A surface that mixes exposed hydrocarbon with positive charge poses a double problem for a binder. Nonpolar side chains have to be covered, while the arginines and lysines beside them need water or polar partners. The helical face of ribonuclease P protein component 4, from a Candidatus Methanomethylophilaceae archaeon, is such a surface. Every structure and binding effect described here is a computational prediction, not a measurement.

The target sequence: MSKRSSYKRKAEKVSKIAEERIGILTELAVVALRSGKKDRAARYVDISLRICRKTKVKMPKDFPFCKECLMPLIPGYNERVRVCREKVICTCDNCGNIKRIPYIREKRT

The starting design, a 73-residue minibinder: GNYDYYLIDFLMEYSKEEVKAVFEYEDKYDLPEDIAMSIAKEAKENAKSPKEFIKIFKKKARKKKKIEKKKNQ

In silico complex, binder last:
């Protein structure tokens, strides 16, 4: 008589596991990228996004990636960053995609 | 597709160690994703532990690489 409770527990467990797996895949994507395996890195990001769509878990906000080629973005390695006017402009070195982020000015000496 | 569903089942139902090993040996032996997932399913059906799964997966992955090499000759 606890099989219906088991189904509900399974759904909650799926979300927790999804977050863990996305963490593993995004870490593997960075490792693959740094090893020169760009297709493998993009595949891990793609798989992570598919988990997100299936389980409604979101991609980690601290994992930047190119929305066009799915490459993990590592500033100073495969992402050019410049400040222009009131925007931060990020360019993906792999595919050339450009992302423009509103710039909130804060100055220090 | 059915490939997408199996991939997600693999990711969600297998242990951390099993998942990492499949991706490791998939890359090492340059296996197509469909073949790697088929081998993972077969290994899971025959394994009683994550360590046994990894052992079976590794063996079958190596055998599949050898067969694919002969087909390409």
């Amino acid at each position: 008589m606890s099989k219906r409770s088991s189904y509900k527990r399974k759904a909650e467990k799926v979300s927790k596991i999804a977050e863990e797996r996305i963490g593993i895949l995004t870490e593997l994507a960075v490792v693959a990228l740094r090893s020169g395996k760009k297709d493998r890195a993009a595949r891990y990001v793609d798989i992570s996004l598919r988990i997100c769509r299936k389980t409604k878990v979101k991609m980690p906000k601290d994992f930047p990636f190119c929305k066009e080629c799915l490459m993990p973005l590592i500033p100073g390695y495969n992402e050019r960053v410049r400040v222009c006017r009131e925007k931060v402009i990020c360019t993906c070195d792999n595919c050339g995609n450009i992302k423009r982020i509103p710039y909130i000015r804060e100055k220090r000496t | 597709g059915n490939y997408d569903y199996y991939l997600i089942d693999f990711l969600m139902e297998y242990s951390k160690e099993e998942v990492k090993a499949v991706f490791e040996y998939e890359d090492k032996y340059d296996l197509p994703e469909d073949i790697a997932m088929s081998i993972a399913k077969e290994a899971k059906e025959n394994a009683k532990s994550p360590k046994e799964f990894i052992k079976i997966f590794k063996k079958k992955a190596r055998k599949k690489k050898k067969i694919e090499k002969k087909k390409n000759q």

The binder's first helix lies against the target's Ile17, Ile47 and Ile51. Its second runs past the target's Arg21, Ile24, Leu25 and Tyr44 toward a basic patch of Lys37, Arg40 and Arg43, which the third helix also reaches. Each variant mutates the template, meaning the best design so far, and is compared with it.

L11N changes a first-helix leucine that rests on the target's Leu25 and Ile51 and forms a backbone hydrogen bond to its Arg21. Upon this mutation, the complex is predicted to form less readily. Asn11 keeps no lasting contact, the binder shifts, and its Met12 leaves the target's Ile17. A polar amide is probably a poor match for this hydrocarbon surface.

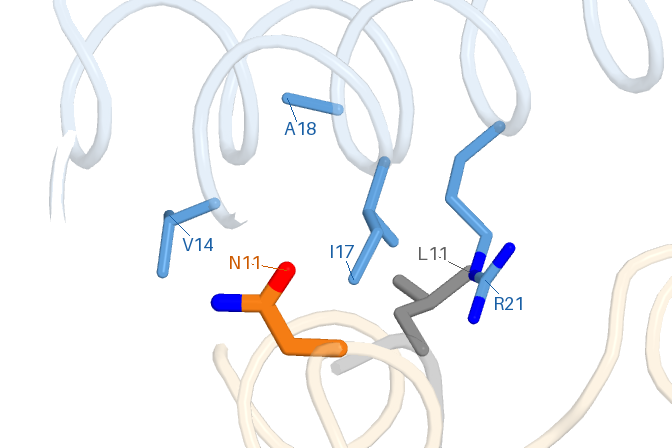
L11N near Val14, Ile17, Ala18 and Arg21, with the old binder laid onto the new pose; close-ups show old side chains gray, new ones orange and target residues blue. Only one of the repeated predictions is pictured each time, with dashes for its possible hydrogen bonds; some don't hold up in repeat predictions, and the text doesn't count them.

K16H+F23Y+E33L alters two second-helix residues and one in the third. Lys16 touches the target's Ile24, Phe23 sits against its Leu25, Tyr44 and Ile47, and Glu33 pairs with its Arg43. Applied to the template, the set strongly disfavors binding in the model. No reliable placement of the binder emerges. Burying a hydroxyl or removing a salt bridge could each be costly, but the effects cannot be separated.

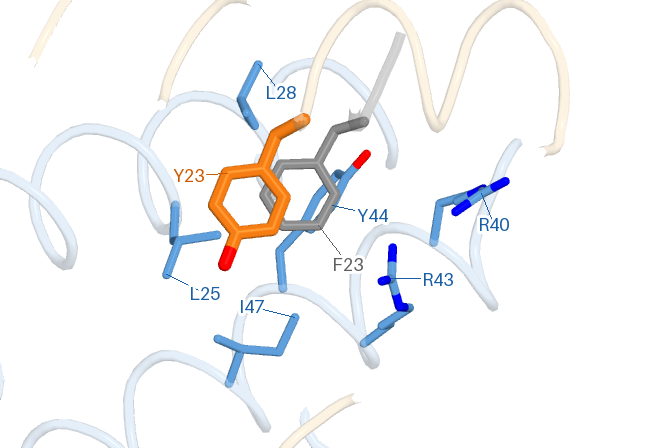
F23Y among the target's Leu25, Tyr44 and Ile47.

F23S changes only the ring that lies on the target's Leu25, Tyr44 and Ile47. Against the template, predicted binding is much weaker. The model cannot settle on a docking position, which suggests that Phe23 is an anchor whose nonpolar bulk serine cannot supply.

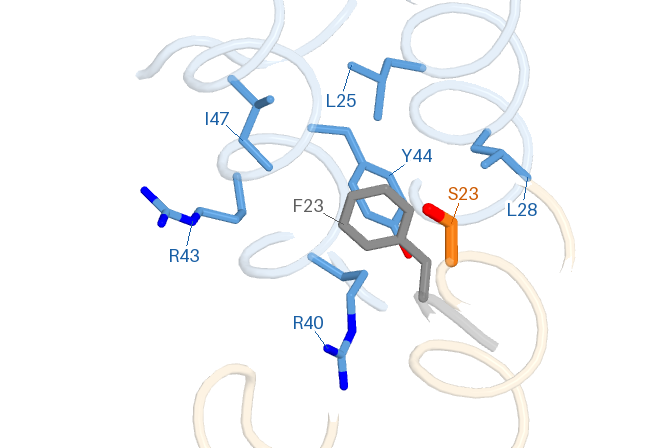
F23S with the target's Leu25, Tyr44 and Ile47.

L11Q returns to the leucine on the target's Leu25 and Ile51 with a longer amide. According to the prediction, it makes the binder worse at holding the target. Gln11 keeps the backbone bond to Arg21 and touches Arg21 and Ile51, but misses Leu25. Both amides fall short despite their different reach, so polarity is the likely problem.

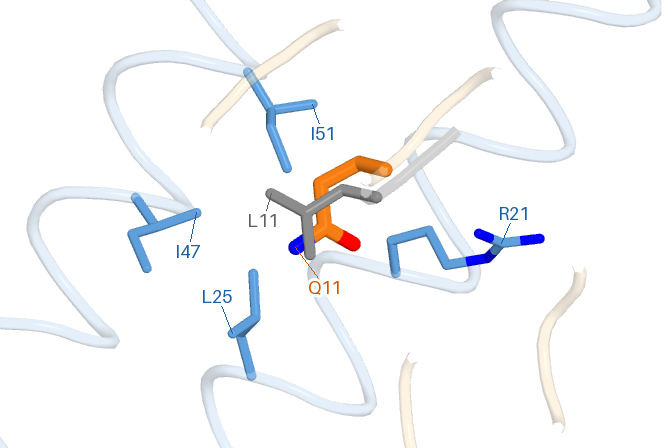
L11Q beside the target's Arg21, Leu25, Ile47 and Ile51.

V19P replaces a second-helix valine that leans on the target's Arg21. The computed verdict is strongly destabilizing for binding. No dependable complex is found. Proline lacks the backbone NH used in helical hydrogen bonds, so it may distort the helix as well as alter the contact.

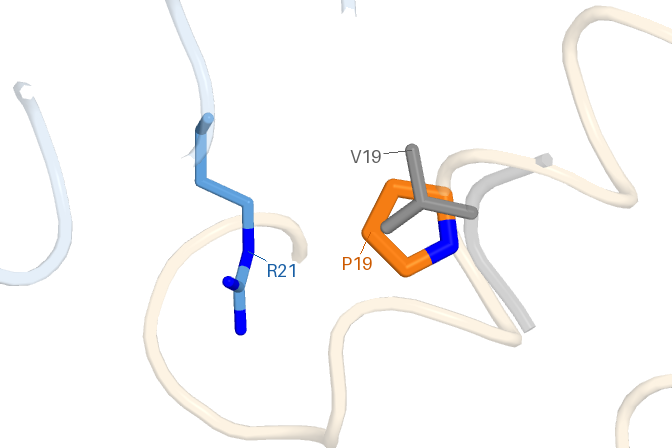
V19P next to the target's Arg21.

S15F+F23A+E24W changes loop residue Ser15, which grazes the target's Arg21, along with Phe23 and the neighboring Glu24, which has no regular partner. This combination is expected to worsen binding greatly. The binder's position becomes uncertain. Losing the ring at 23 could be enough, given the serine result, so little can be concluded about the added aromatics.

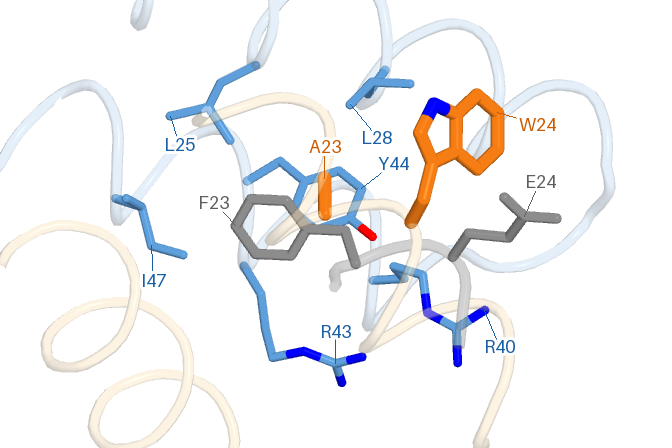
F23A+E24W near the target's Leu25, Leu28, Tyr44 and Ile47.

D9E lengthens a first-helix acid that makes no sustained contact with the target. Upon this mutation, the modelled complex forms more readily, and the variant becomes the template. Glu9 also stays clear of the target, so contacts do not explain the gain. Glutamate generally suits a helix better than aspartate, and may steady this one.

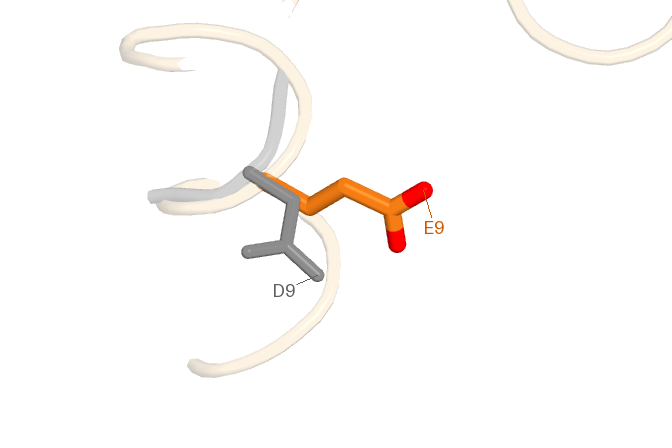
D9E, with no target residue close enough to draw.

M12K+F23Y+E26D spans the first two helices. In the new template, Met12 touches the target's Ile17, Ala18 and Thr55, Phe23 its Leu25, Leu28 and Tyr44, and Glu26 pairs with its Arg40. Applied together, the mutations are predicted to disfavor binding sharply. The binder moves: Lys12 has no stable partner, Tyr23 trades Tyr44 for Ile24, and Asp26 switches to Arg43. The binder's Leu11 also loses the target's Ile51. Added polarity at two nonpolar contacts is a plausible cause, though neither change is isolated.

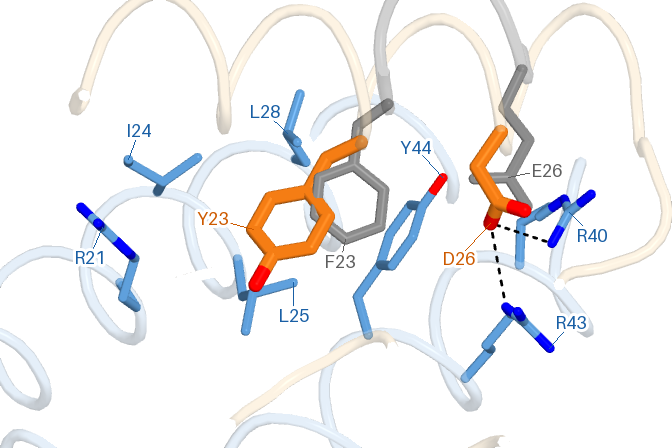
F23Y+E26D with the target's Ile24, Leu25, Leu28, Arg40, Arg43 and Tyr44.

V19F enlarges the valine resting on the target's Arg21. Compared with the template, computed binding is weaker. Phe19 reaches Ile24 and Leu25 as well as Arg21, but the binder's Leu7 and Met12 lose the target's Ile47 and Ala18, respectively. The ring may wedge the first helix away, showing why a local gain must be weighed across the whole interface.

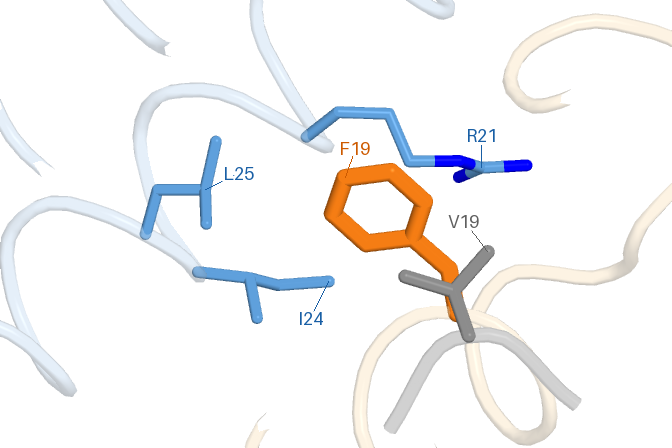
V19F against the target's Arg21, Ile24 and Leu25.

I8F enlarges a first-helix isoleucine that, in this template, touches the target's Lys54. According to the prediction, it makes the binder better at holding the target, and it is carried forward. Phe8 spreads over Arg50, Ile51 and Lys54. Farther off, the binder's Phe23 gains a backbone hydrogen bond with the target's Tyr44, and its Glu24 meets the target's Leu28. A flat ring probably covers both the isoleucine and the hydrocarbon stems of the basic residues well.

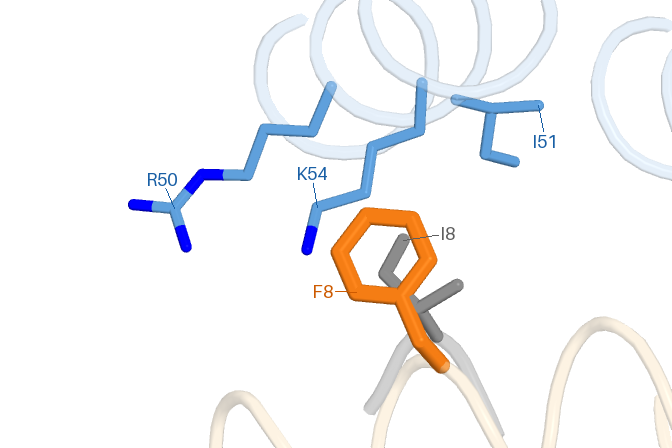
I8F with the target's Arg50, Ile51 and Lys54.

K16F replaces a second-helix lysine that now lies against the target's Glu20 and forms a salt bridge with it. The predicted verdict is destabilizing for binding. Phe16 settles on the target's Ile24, while the binder's Lys20 loses that residue and its Phe23 loses the bond with Tyr44. The ring apparently gives up a charge pair only to cover surface that was already served.

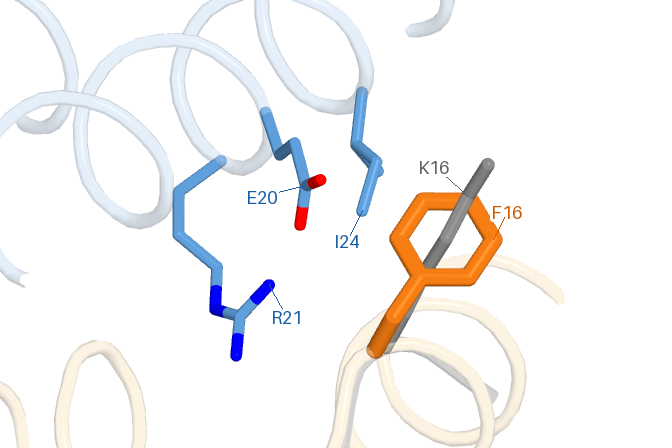
K16F near the target's Glu20, Arg21 and Ile24.

E26Q+D27S+E33D reworks the acids facing the target's basic patch. Glu26 forms salt bridges with Arg40 and Arg43, Asp27 with Lys37 and Arg40, and Glu33 with Arg43. This set is expected to improve binding, and all three mutations enter the template. Gln26 still lies on Arg40. Ser27 retains a backbone bond to Lys37 and touches Arg40 and Tyr44, while Asp33 pairs with both arginines. The binder's Lys28 and Asp30 also engage Lys37, although its Leu11 and Phe23 lose the target's Ile47. Fewer, better-placed acids may serve better than a crowded cluster, but the credit belongs to the set.

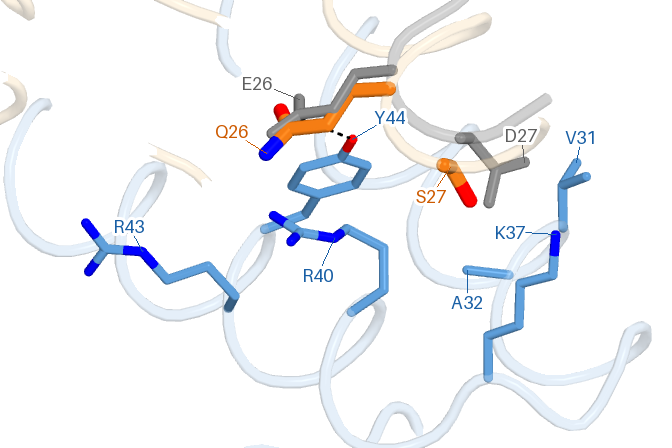
E26Q+D27S facing the target's Lys37, Arg40, Arg43 and Tyr44.

Y14T+E24N+D30I changes two loop residues and one in the second helix. Tyr14 has a backbone hydrogen bond to the target's Arg21, Glu24 rests on its Leu28, and Asp30 pairs with its Lys37. Upon these mutations, the complex is predicted to form far less readily. Thr14 preserves the backbone bond, but Asn24 only brushes Leu28 and Ile30 has no lasting partner. The binder's Gln26 and Ser27 also stop packing against the target's Arg40. A loosened hold on the basic patch may contribute, though no single mutation can be blamed.

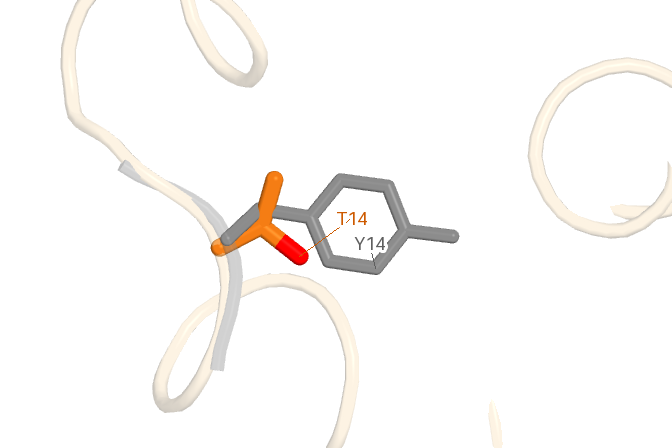
Y14T, with no target residue near enough to show.

K20V shortens a second-helix lysine that lies across the target's Ile24. Applied to the template, it strongly disfavors binding in the calculation. Val20 still touches Ile24, but farther along the helix, the binder's Phe23 and Ser27 lose their backbone bonds with the target's Tyr44 and Lys37, and its Glu24 leaves Leu28. Valine branches close to the backbone and is a poorer helix former, so it may change how this helix sits.

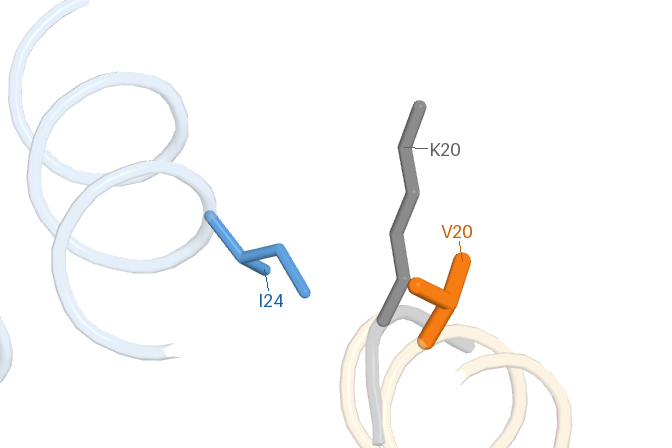
K20V beside the target's Ile24.

K16P+V19L+D30K changes the binder's contacts with the target's Glu20, Arg21 and Lys37, respectively. Relative to the template, modelled binding is far weaker. No convincing arrangement of the two proteins is obtained. A helical proline, extra bulk at 19 and a positive charge facing Lys37 are all possible causes.

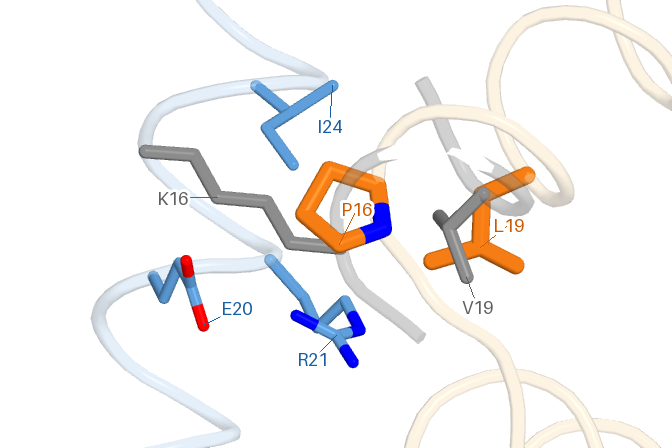
K16P+V19L near the target's Glu20, Arg21 and Ile24.

V19G removes the side chain that meets the target's Arg21. According to the prediction, the binder becomes much worse at holding the target. The model finds no secure way to dock it. Glycine offers no side-chain packing and makes a helix more flexible. Together with proline and phenylalanine, it suggests that this position needs modest nonpolar bulk on a regular backbone.

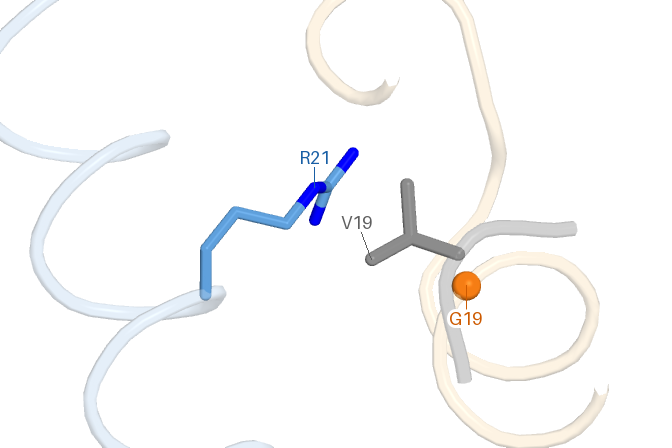
V19G opposite the target's Arg21.

F8I+D30G+D33E restores two starting residues and puts glycine in a loop. In the template, Phe8 covers the target's Ile51 and Lys54, Asp30 pairs with its Lys37, and Asp33 with its Arg40 and Arg43. The computed verdict is heavily destabilizing for binding. Ile8 keeps only Ile51, Gly30 merely skims Arg40, and Glu33 holds only Arg43. The loss agrees with the earlier benefit of Phe8, although the weakened charge pairing probably matters too.

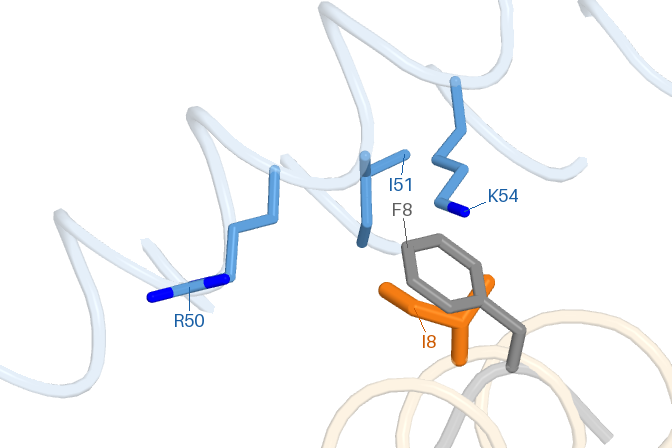
F8I with the target's Arg50, Ile51 and Lys54.

The best design overall carries I8F+D9E+E26Q+D27S+E33D. It is predicted to bind far better than the starting design, with a confidently modelled interface.

Its sequence: GNYDYYLFEFLMEYSKEEVKAVFEYQSKYDLPDDIAMSIAKEAKENAKSPKEFIKIFKKKARKKKKIEKKKNQ

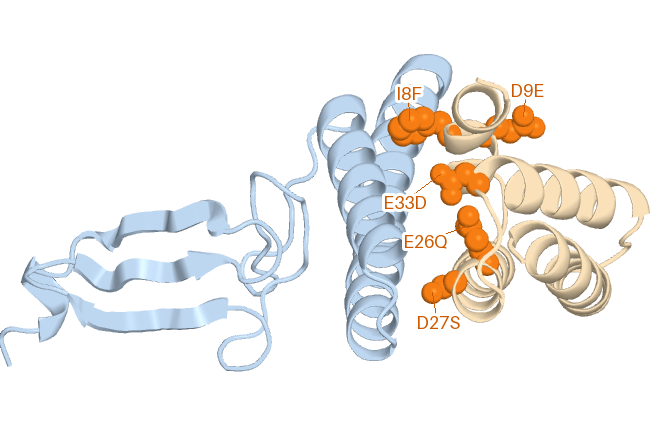
The whole final complex, with the target pale blue, the binder pale orange and side chains that differ from the start as orange spheres.

Against this target, the predictions favor a nonpolar center with carefully placed polar groups around it. The binder's Phe23 covers the target's Leu25 and Tyr44, Leu11 meets Arg21 and Ile51, and Phe8 lies on Ile51 and Lys54, supported by Leu7 on Ile47 and Met12 on Val14 and Ile17. Binder position 19 does best with a compact valine against Arg21. At 16 and 20, long lysines are preferred over the nonpolar replacements tried beside the target's Glu20 and Ile24. Glutamate is favored over aspartate at 9, away from the interface.

At the basic patch, the predictions favor neutral Gln26 and Ser27 combined with Asp33, which pairs with the target's Arg40 and Arg43, while Asp30 pairs with its Lys37. Evidence for these positions comes only from combined mutations. The changes to avoid, on these predictions, are amides at 11, loss of the ring at 23, proline, glycine or a large ring at 19, and nonpolar replacements that keep or add a local contact while disturbing others.